# Reading a Nanobody Interface on the LeuA Allosteric Domain

The surface this nanobody covers combines the face of a β-sheet, an adjoining loop and a helix near the target's N-terminus. Aromatic side chains from helix and sheet form a hydrophobic patch, with an arginine and several polar residues beside it. The target is a Gordonia protein containing the allosteric (dimerisation) domain of 2-isopropylmalate synthase, LeuA.

Target sequence: MDWNGFTSTYAPEGSIRLGSWTIEPAARDQIDCRATLSIDDRTMSLHAKASGPISAMTSMLYDIGAPIQILSLHQRTSGDQVITFLLCENDDRQCWAAGFGASSDEASVNALIAGANRLLPTARL

Starting nanobody (VHH): QLQLVESGGGLVQAGGSMRLSCAASRNDFIIIMGWHRQAPGKQRELVAKIMFSRTNYADSVKGRFTISRDNTKNTVYLQMNSLKVEDTAVYYCAAFDFPEFEDYWGQGTQVTVSS

The two are predicted to dock like this:
């Protein structure tokens, strides 16, 4: 399997697209995360206060009606790239999803968006 | 079970070159392939690894070693140039597969660099 075959299966584009996102420190070892998410042609600005970027993004997805549980996480690095694998669950459906980035957080957030798209291809809110 | 078979090791003079090969026994989906080495009395250390087209090298081999991969053969290569006595070790092929998330190791091939 090559790069395109892998990414089209486990890191697909879909109805939910991540735009810009930022993280700022908050009190008590928390972060304030702000992001733009597009669902089809509708763009939303979201924020969450959480212990980290994965928790923040799961909270944002929950708020838009796309609740995802993470059952397993694997991560590997090669050079300047990180790949994160998430076993994602919604209700009784599960899938693996992958995400890439220059950092652990970026790869993990991208994997979570891919998981939501695989499990909830018509996530209309 | 995935099996990894190394070849290409042996004896070489310092300053020389050598190419190692490692073939996977099946066409599984292998995310990462790479090489580690273990010198006598030392810990096993990463030499080089490749994830799709992204490469990573230990500082001690940068500029001298090149890792490459032929996905049609599920084979990884290590081109070793400007070899030093310090490169003497058993070289192990490693692979990380999906969706098993298992690390697989070859039996190793000896590389001996004589002064």
């Amino acid at each position: 399997m090559d790069w395109n075959g892998f990414t089209s299966t486990y890191a697909p584009e879909g109805s939910i697209r991540l735009g810009s996102w930022t993280i700022e420190p908050a009190a008590r070892d928390q972060i304030d995360c702000r992001a733009t998410l597009s669902i089809d042609d509708r763009t939303m600005s979201l924020h969450a206060k959480a212990s980290g970027p994965i928790s923040a993004m799961t909270s944002m997805l929950y708020d838009i009606g796309a609740p995802i549980q993470i059952l397993s996480l694997h991560q590997r690095t090669s050079g300047d790239q990180v790949i994160t694998f998430l076993l994602c669950e919604n209700d009784d459906r599960q899938c693996w999803a992958a995400g890439f980035g220059a950092s652990s957080d970026e790869a993990s957030v991208n994997a979570l968006i891919a998981g939501a798209n695989r499990l909830l291809p018509t996530a209309r809110l | 079970q995935l099996q990894l078979v190394e070849s290409g090791g042996g004896l070489v003079q310092a300053g020389g070159s050598m190419r190692l090969s490692c073939a996977a026994s099946r066409n599984d989906f292998i995310i990462i392939m790479g090489w580690h080495r273990q010198a006598p009395g030392k810990q096993r250390e990463l030499v080089a690894k490749i994830m799709f087209s992204r490469t990573n090298y230990a500082d001690s081999v940068k500029g001298r070693f090149t890792i490459s991969r032929d996905n049609t053969k599920n084979t990884v290569y290590l081109q070793m140039n400007s070899l030093k006595v310090e490169d003497t070790a058993v070289y192990y092929c490693a692979a990380f597969d999906f969706p098993e998330f298992e690390d697989y190791w070859g039996q190793g091939t000896q590389v001996t660099v004589s002064s």

Every structure and binding effect described here is computed, with none measured in an experiment. Residues are numbered sequentially along each chain, without an antibody numbering scheme. Each step changes the incumbent, the best design so far, and is judged against it.

## Step 1: Met51Leu

Problem: What happens when Met51, in the binder's CDR2, becomes a branched leucine?

Solution: The design ranks about the same, so Met51 stays. Methionine lies against target Ser78, Gln81 and Ile83, whereas leucine reaches only Ser78. A hydrophobic side chain of similar size seems sufficient in this setting.

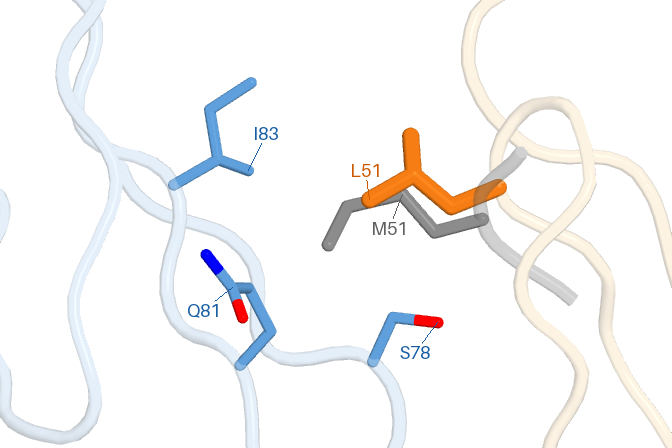
Met51Leu beside target Ser78, Gln81 and Ile83, with the old side chain in gray, the new one in orange and target residues in blue. The close-ups each come from a single predicted structure, whose polar contacts are dashed; the text follows the consensus of the predictions, so the two can differ.

## Step 2: Thr55Tyr

Problem: How does the design respond to a large aromatic tyrosine in place of CDR2's Thr55?

Solution: Its rank hardly moves, and the incumbent stands. Neither residue makes lasting contact with the target, so the added ring apparently has nothing to engage.

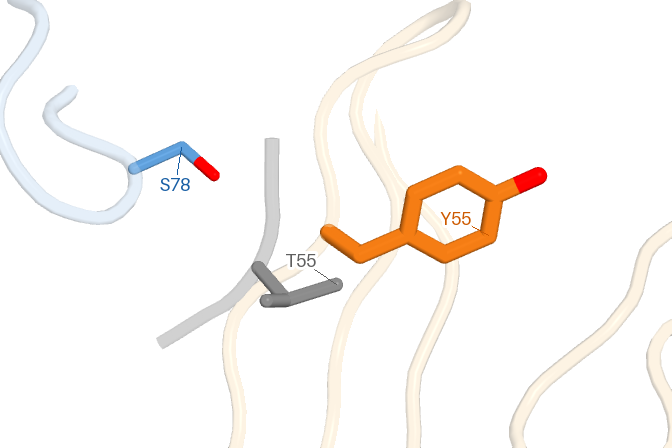
Thr55Tyr, shown with target Ser78.

## Step 3: Ile32Glu

Problem: Ile32 in CDR1 becomes glutamate. What does a negative charge do here?

Solution: The modelled interface improves, and this design becomes the incumbent. Isoleucine simply rests against target Arg76. Glutamate keeps that packing and adds a salt bridge, which probably explains the gain: its methylenes can lie along the arginine while its carboxylate meets the positive charge. Elsewhere, binder Pro99 comes against target Trp96.

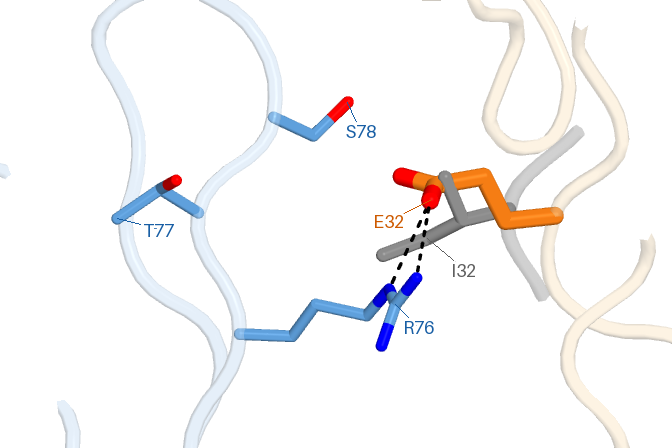
Ile32Glu with target Arg76, Thr77 and Ser78.

## Step 4: Phe98Ile

Problem: In CDR3, Phe98 becomes isoleucine, still hydrophobic but without a ring. How does it fare?

Solution: Predicted binding is essentially unchanged, and Phe98 remains. Isoleucine preserves the contacts with target Phe6, Tyr10 and Phe85, though both this position and binder Pro99 lose target Trp96. An aliphatic group appears able to cover enough of the aromatic patch.

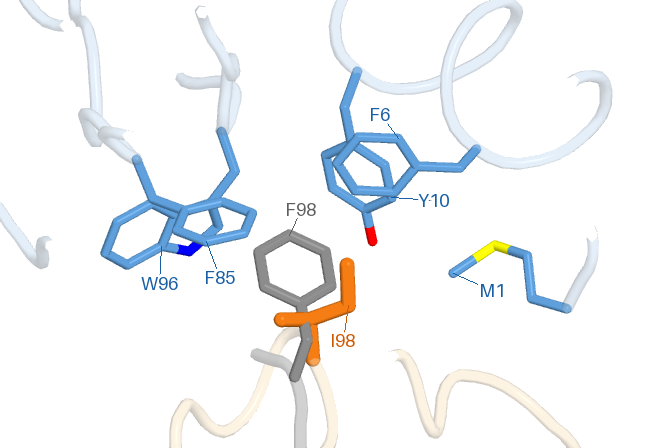
Phe98Ile among target Met1, Phe6, Tyr10, Phe85 and Trp96.

## Step 5: Asp103Glu

Problem: What follows if CDR3's Asp103 grows by one methylene to glutamate?

Solution: The variant ranks about level with the incumbent and is set aside. Aspartate forms a salt bridge with target Arg76, which glutamate only grazes. Losing that bridge costs little, perhaps because binder Glu32 already pairs with the arginine.

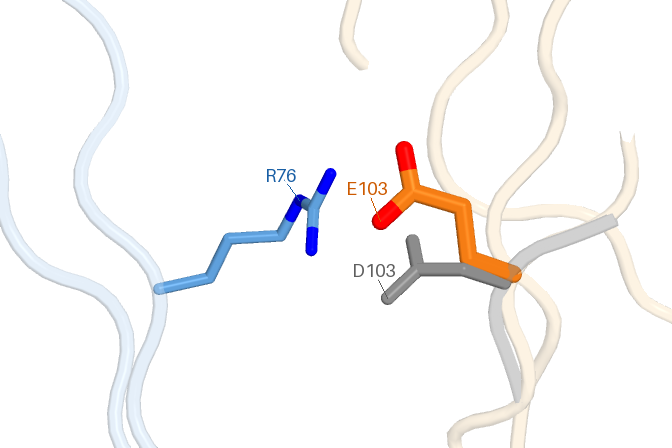
Asp103Glu next to target Arg76.

## Step 6: Phe29Leu

Problem: Where does the design rank with a smaller leucine replacing Phe29 in CDR1?

Solution: It ranks higher, and Leu29 is carried forward. Phenylalanine contacts target Met1 and Phe6, while leucine keeps only Met1. Meanwhile, binder Glu32 gains a hydrogen bond to target Ser78. The smaller side chain may let CDR1 settle more favorably, so that the benefit appears a few residues from the change.

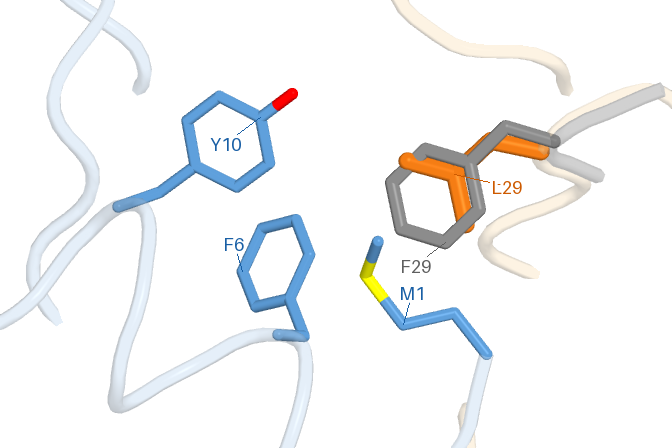
Phe29Leu with target Met1, Phe6 and Tyr10.

## Step 7: Phe52Gly + Asp97Val

Problem: CDR2's Phe52 becomes glycine while CDR3's Asp97 becomes valine. What is their joint effect?

Solution: The pair is predicted to improve binding, and both changes enter the incumbent. Phe52 leans on target Asp2, Trp3 and Phe6, whereas glycine scarcely reaches Trp3. Position 97 has no persistent target contact before or after.

Around them, binder Met51 trades target Ile83 for Trp3, binder Arg54 gains a hydrogen bond to target Gln81, and binder Phe96 gains contact with target Phe85. Binder Glu32 and Pro99 lose their packing against target Arg76 and Trp96, respectively. Removing the ring may let the target helix approach Met51, but this step cannot divide the credit between the changes.

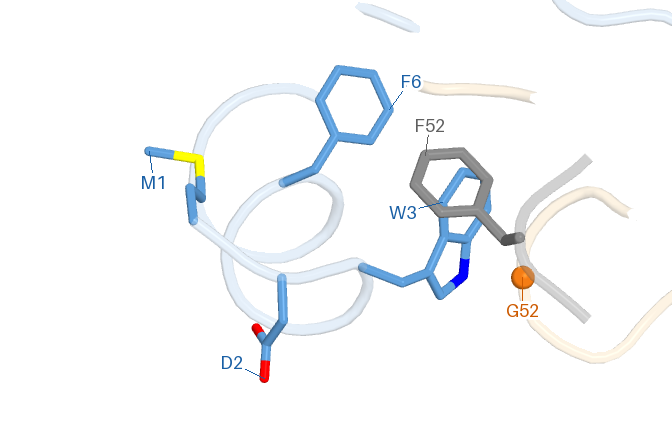
Phe52Gly with target Met1, Asp2, Trp3 and Phe6.

## Step 8: Met51Ser

Problem: Suppose Met51 in CDR2 becomes a small, polar serine. What then?

Solution: The modelled interface deteriorates sharply, so methionine stays. It now nestles against target Trp3 and Ser78, while serine only brushes these and Ile83. Binder Lys49 also loses its packing with target Ser78, and binder Arg54 its salt bridge to target Asp80. Since leucine is tolerated in the starting design, hydrophobic bulk is the likely requirement.

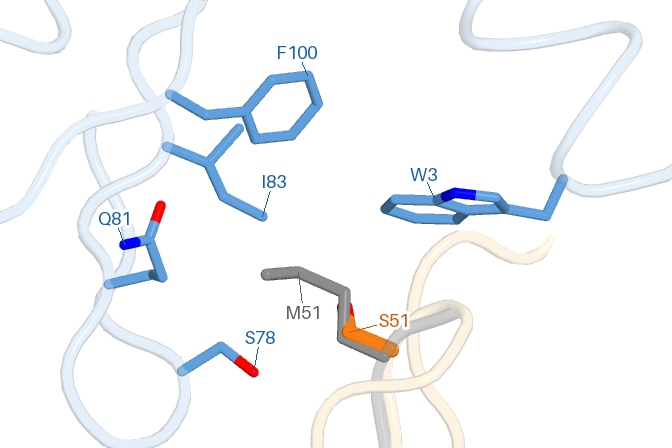
Met51Ser amid target Trp3, Ser78, Gln81, Ile83 and Phe100.

## Step 9: Phe96Tyr

Problem: What does adding a hydroxyl do, turning the binder's Phe96 in CDR3 into tyrosine?

Solution: It leaves the ranking much as it is, and Phe96 is retained. Phenylalanine touches target Arg76 and Phe85, and tyrosine keeps only Arg76. A ring against the arginine may be the more important part of this position's role.

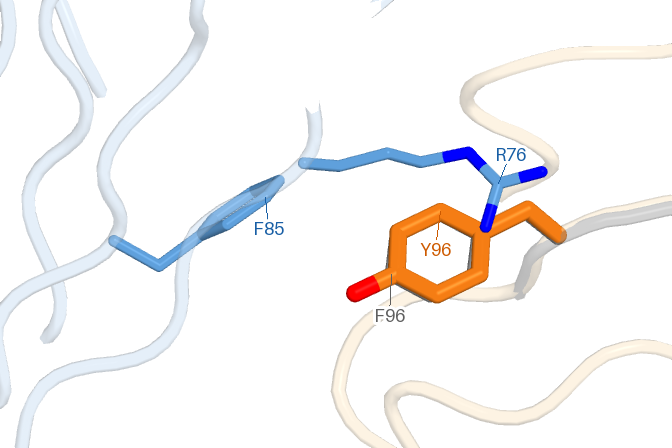
Phe96Tyr beside target Arg76 and Phe85.

## Step 10: Phe96Ser + Phe101Met

Problem: Within CDR3, Phe96 becomes serine and Phe101 becomes methionine. How does the combination compare?

Solution: It ranks far lower, and neither change is kept. Ser96 loses target Phe85 and hardly meets Arg76. Met101 holds target His74 and Phe85 but loses Trp96. Binder Glu32 gives up its salt bridge and hydrogen bond, and binder Ile31 leaves target Phe6. New contacts from binder Arg54, Asn56 and Pro99 do not compensate. Lost aromatic packing is a plausible cause, though neither change can be singled out.

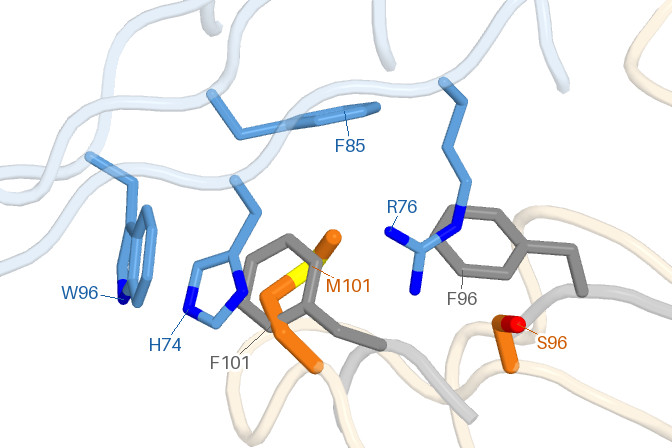
Phe96Ser + Phe101Met with target His74, Arg76, Phe85 and Trp96.

## Step 11: Arg54Gly

Problem: Arg54 in CDR2 becomes glycine, which has no side chain. What is the effect?

Solution: There is little difference in predicted binding, and the incumbent keeps Arg54. Arginine makes a salt bridge with target Asp80, and both hydrogen-bonds to and lies against Gln81. Glycine does none of this. The contacts alone do not explain the result, although polar pairs near solvent often contribute little because water competes for them.

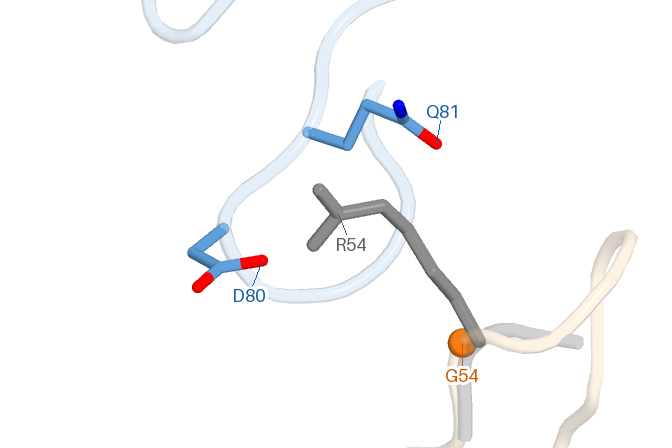
Arg54Gly near target Asp80 and Gln81.

## Step 12: Ile31Met + Phe98Leu

Problem: Methionine replaces Ile31 in CDR1, and leucine replaces Phe98 in CDR3. What comes of these hydrophobic exchanges?

Solution: Together they are predicted to impair binding severely, and both are dropped. Met31 meets target Phe6 and Phe85, as isoleucine does. Leu98 retains Phe85 but loses target Phe6, Tyr10 and Trp96. Binder Lys49 and Arg54 also shed contacts, while binder Met51 and Asn71 pick up target Ile83 and Asp2, respectively.

Ring loss alone is an incomplete explanation, because isoleucine at 98 is tolerated in step 4. Isoleucine still reaches the target helix, which may be the difference, but Met31 could share the responsibility.

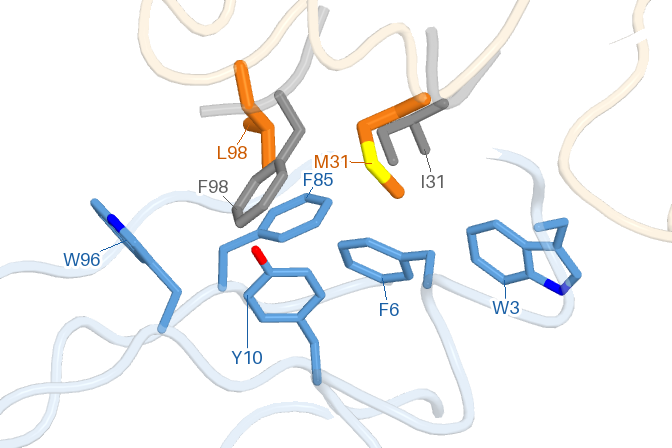
Ile31Met + Phe98Leu among target Trp3, Phe6, Tyr10, Phe85 and Trp96.

## Step 13: Val97Leu

Problem: How does a slightly larger leucine compare with Val97 in CDR3?

Solution: The two rank about equally, so valine stays. Neither engages the target consistently, which fits the indifference to a little extra bulk.

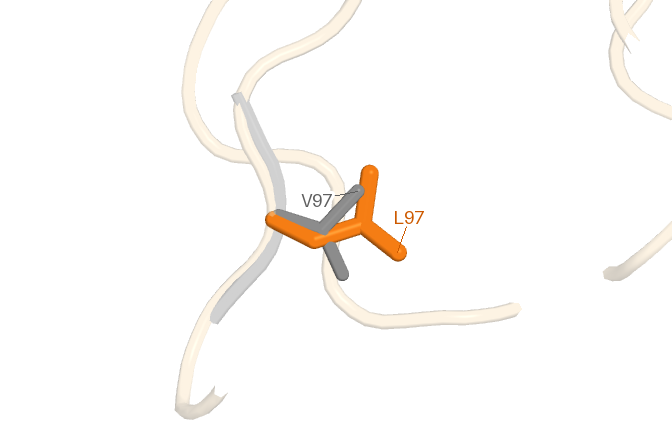
Val97Leu, with no target residue near enough to be drawn.

## Step 14: Ile31Met + Gly52Phe

Problem: What if Ile31 in CDR1 becomes methionine while Gly52 in CDR2 returns to phenylalanine?

Solution: This design ranks worse, leaving the incumbent in place. Met31 keeps target Phe6 and Phe85, and Phe52 recovers target Asp2, Trp3 and Phe6. Binder Pro99 regains target Trp96, but binder Met51 loses Trp3, Lys49 its packing with Ser78, and Arg54 its hydrogen bond to Gln81. The ring may displace Met51 from the target helix, although Met31's effect is again not isolated.

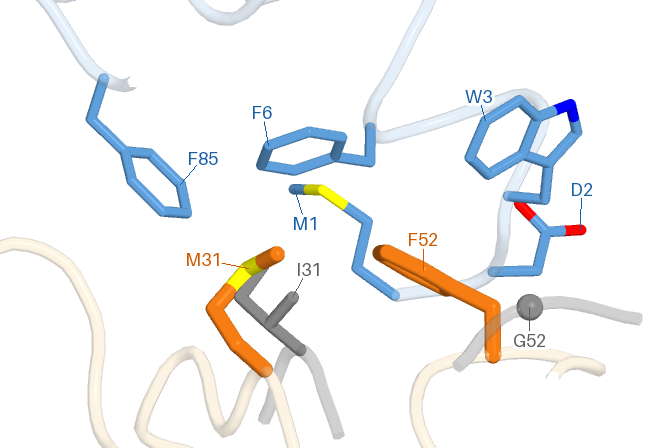
Ile31Met + Gly52Phe with target Met1, Asp2, Trp3, Phe6 and Phe85.

## Step 15: Phe101Ser

Problem: What is the result of putting serine in place of CDR3's Phe101?

Solution: The variant ranks much lower and is discarded. Phenylalanine spans target His74, Phe85 and Trp96, while serine reaches only His74. Binder Met51 and Pro99 gain target Ile83 and Trp96, respectively, but apparently cannot replace a ring covering this part of the sheet.

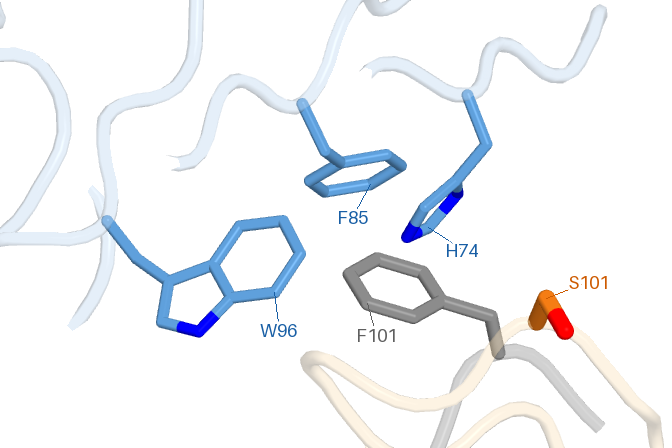
Phe101Ser beside target His74, Phe85 and Trp96.

## Step 16: Phe101Gln

Problem: And if the same Phe101 becomes glutamine, a longer polar residue?

Solution: The modelled interface deteriorates greatly, and Phe101 stays. Glutamine touches target His74, Phe85 and Trp96 just as phenylalanine does, so the list of partners does not explain the drop. Presumably a flexible amide, costly to strip of water, suits these rings much less well than a flat, nonpolar face.

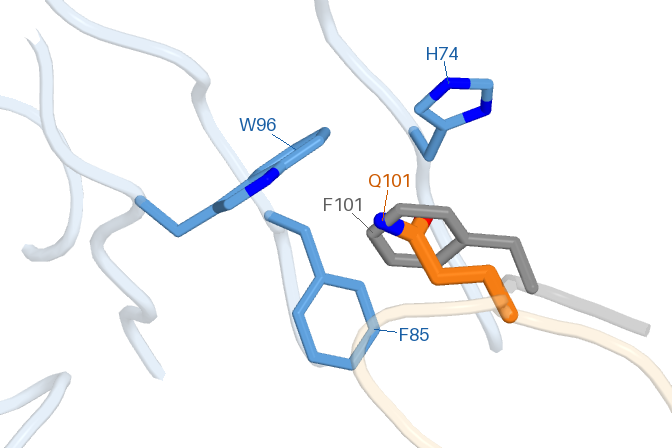
Phe101Gln with target His74, Phe85 and Trp96.

## Step 17: Phe101Thr + Asp103Gln

Problem: CDR3 takes threonine for Phe101 and neutral glutamine for Asp103. Where does that leave the design?

Solution: It ranks far worse, and the incumbent holds. Thr101 contacts target His74 and Trp96 but misses Phe85. Gln103 replaces the salt bridge to target Arg76 with a hydrogen bond. Target Ser78 loses its contacts with binder Glu32 and Lys49 and engages Arg54 instead, while binder Met51 gains target Ile83. The preceding steps make position 101 the likelier cause, without excluding a cost from the lost charge.

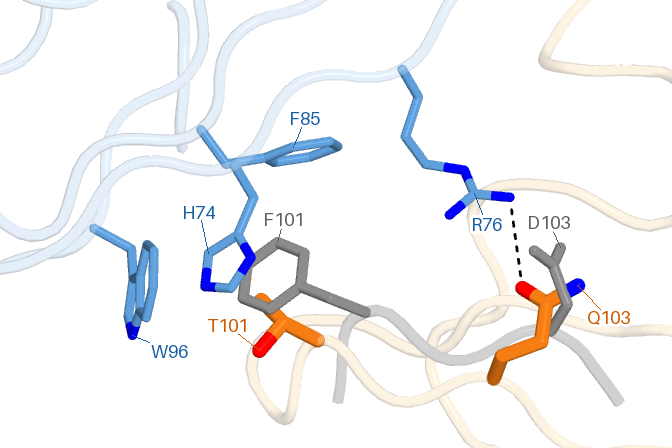
Phe101Thr + Asp103Gln with target His74, Arg76, Phe85 and Trp96.

## Step 18: Phe96Leu

Problem: How does aliphatic leucine perform in place of the binder's Phe96 in CDR3?

Solution: It is predicted to impair binding greatly, so phenylalanine remains. Leucine keeps target Arg76 and loses Phe85, just like the tolerated tyrosine. Here, however, binder Glu32 also loses its bonds to target Arg76 and Ser78, and binder Leu29 leaves target Met1, while binder Met51 and Arg54 find new packing. The same Glu32 bonds vanish in the design carrying Ser96, suggesting that a ring at 96 holds the arginine in position for the glutamate.

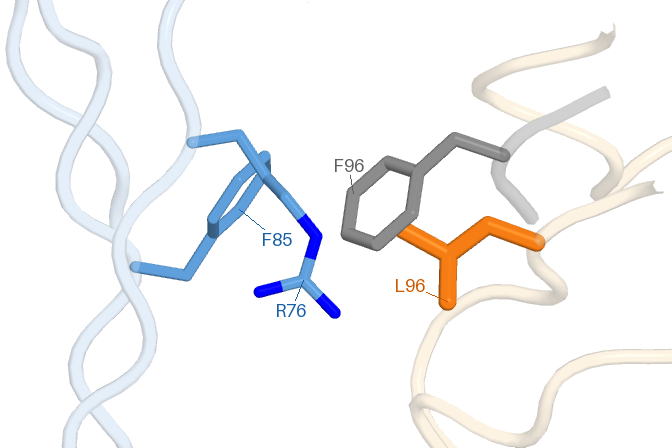
Phe96Leu next to target Arg76 and Phe85.

## Step 19: Gly52Ala

Problem: Gly52 in CDR2 gains a methyl group to become alanine. What does that do?

Solution: The design ranks lower, and glycine is kept. Alanine sits against target Trp3, which glycine only skims, yet the added contact brings no advantage. Space beside the helix may be tight, or the loop may need a backbone shape that glycine adopts more easily.

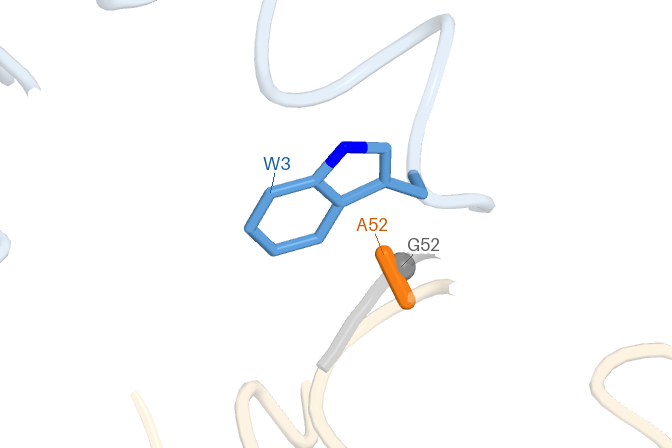
Gly52Ala beside target Trp3.

## The final design

The best design overall is the incumbent from step 7, carrying Phe29Leu + Ile32Glu + Phe52Gly + Asp97Val. It ranks far better than the start, and its interface is predicted with confidence.

Final nanobody: QLQLVESGGGLVQAGGSMRLSCAASRNDLIIEMGWHRQAPGKQRELVAKIMGSRTNYADSVKGRFTISRDNTKNTVYLQMNSLKVEDTAVYYCAAFVFPEFEDYWGQGTQVTVSS

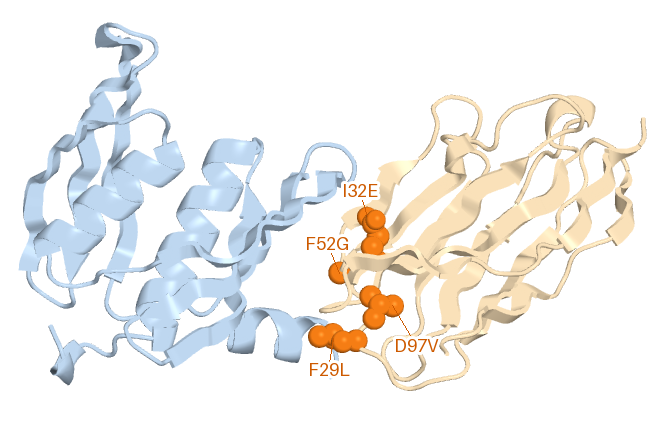
The whole final complex, with the target in pale blue, the binder in pale orange and the side chains that differ from the start as orange spheres.

## What this target wants from a binder

The predictions favor a hydrophobic CDR3 over the target's aromatic patch. Binder Phe101 covers target His74, Phe85 and Trp96, and polar replacements rank far lower even when they reach the same partners. Binder position 98 accepts phenylalanine or isoleucine, both of which reach target Phe6 and Tyr10. Nearby, binder Ile31 is the safer choice, although methionine is only tried alongside other changes.

At target Arg76, the predictions favor an acid together with a ring: glutamate at binder position 32, and phenylalanine or tyrosine at 96. Near the target's N-terminal helix, they favor less bulk at binder positions 29 and 52, with leucine and glycine respectively, beside a sizeable hydrophobic residue at 51. Binder positions 55 and 97 tolerate the single changes tried, and the salt bridges from binder Arg54 and Asp103 each appear dispensable.

On these predictions, the changes to avoid in the binder are removing the ring at 96 or 101, making 51 small and polar, and adding a side chain at 52.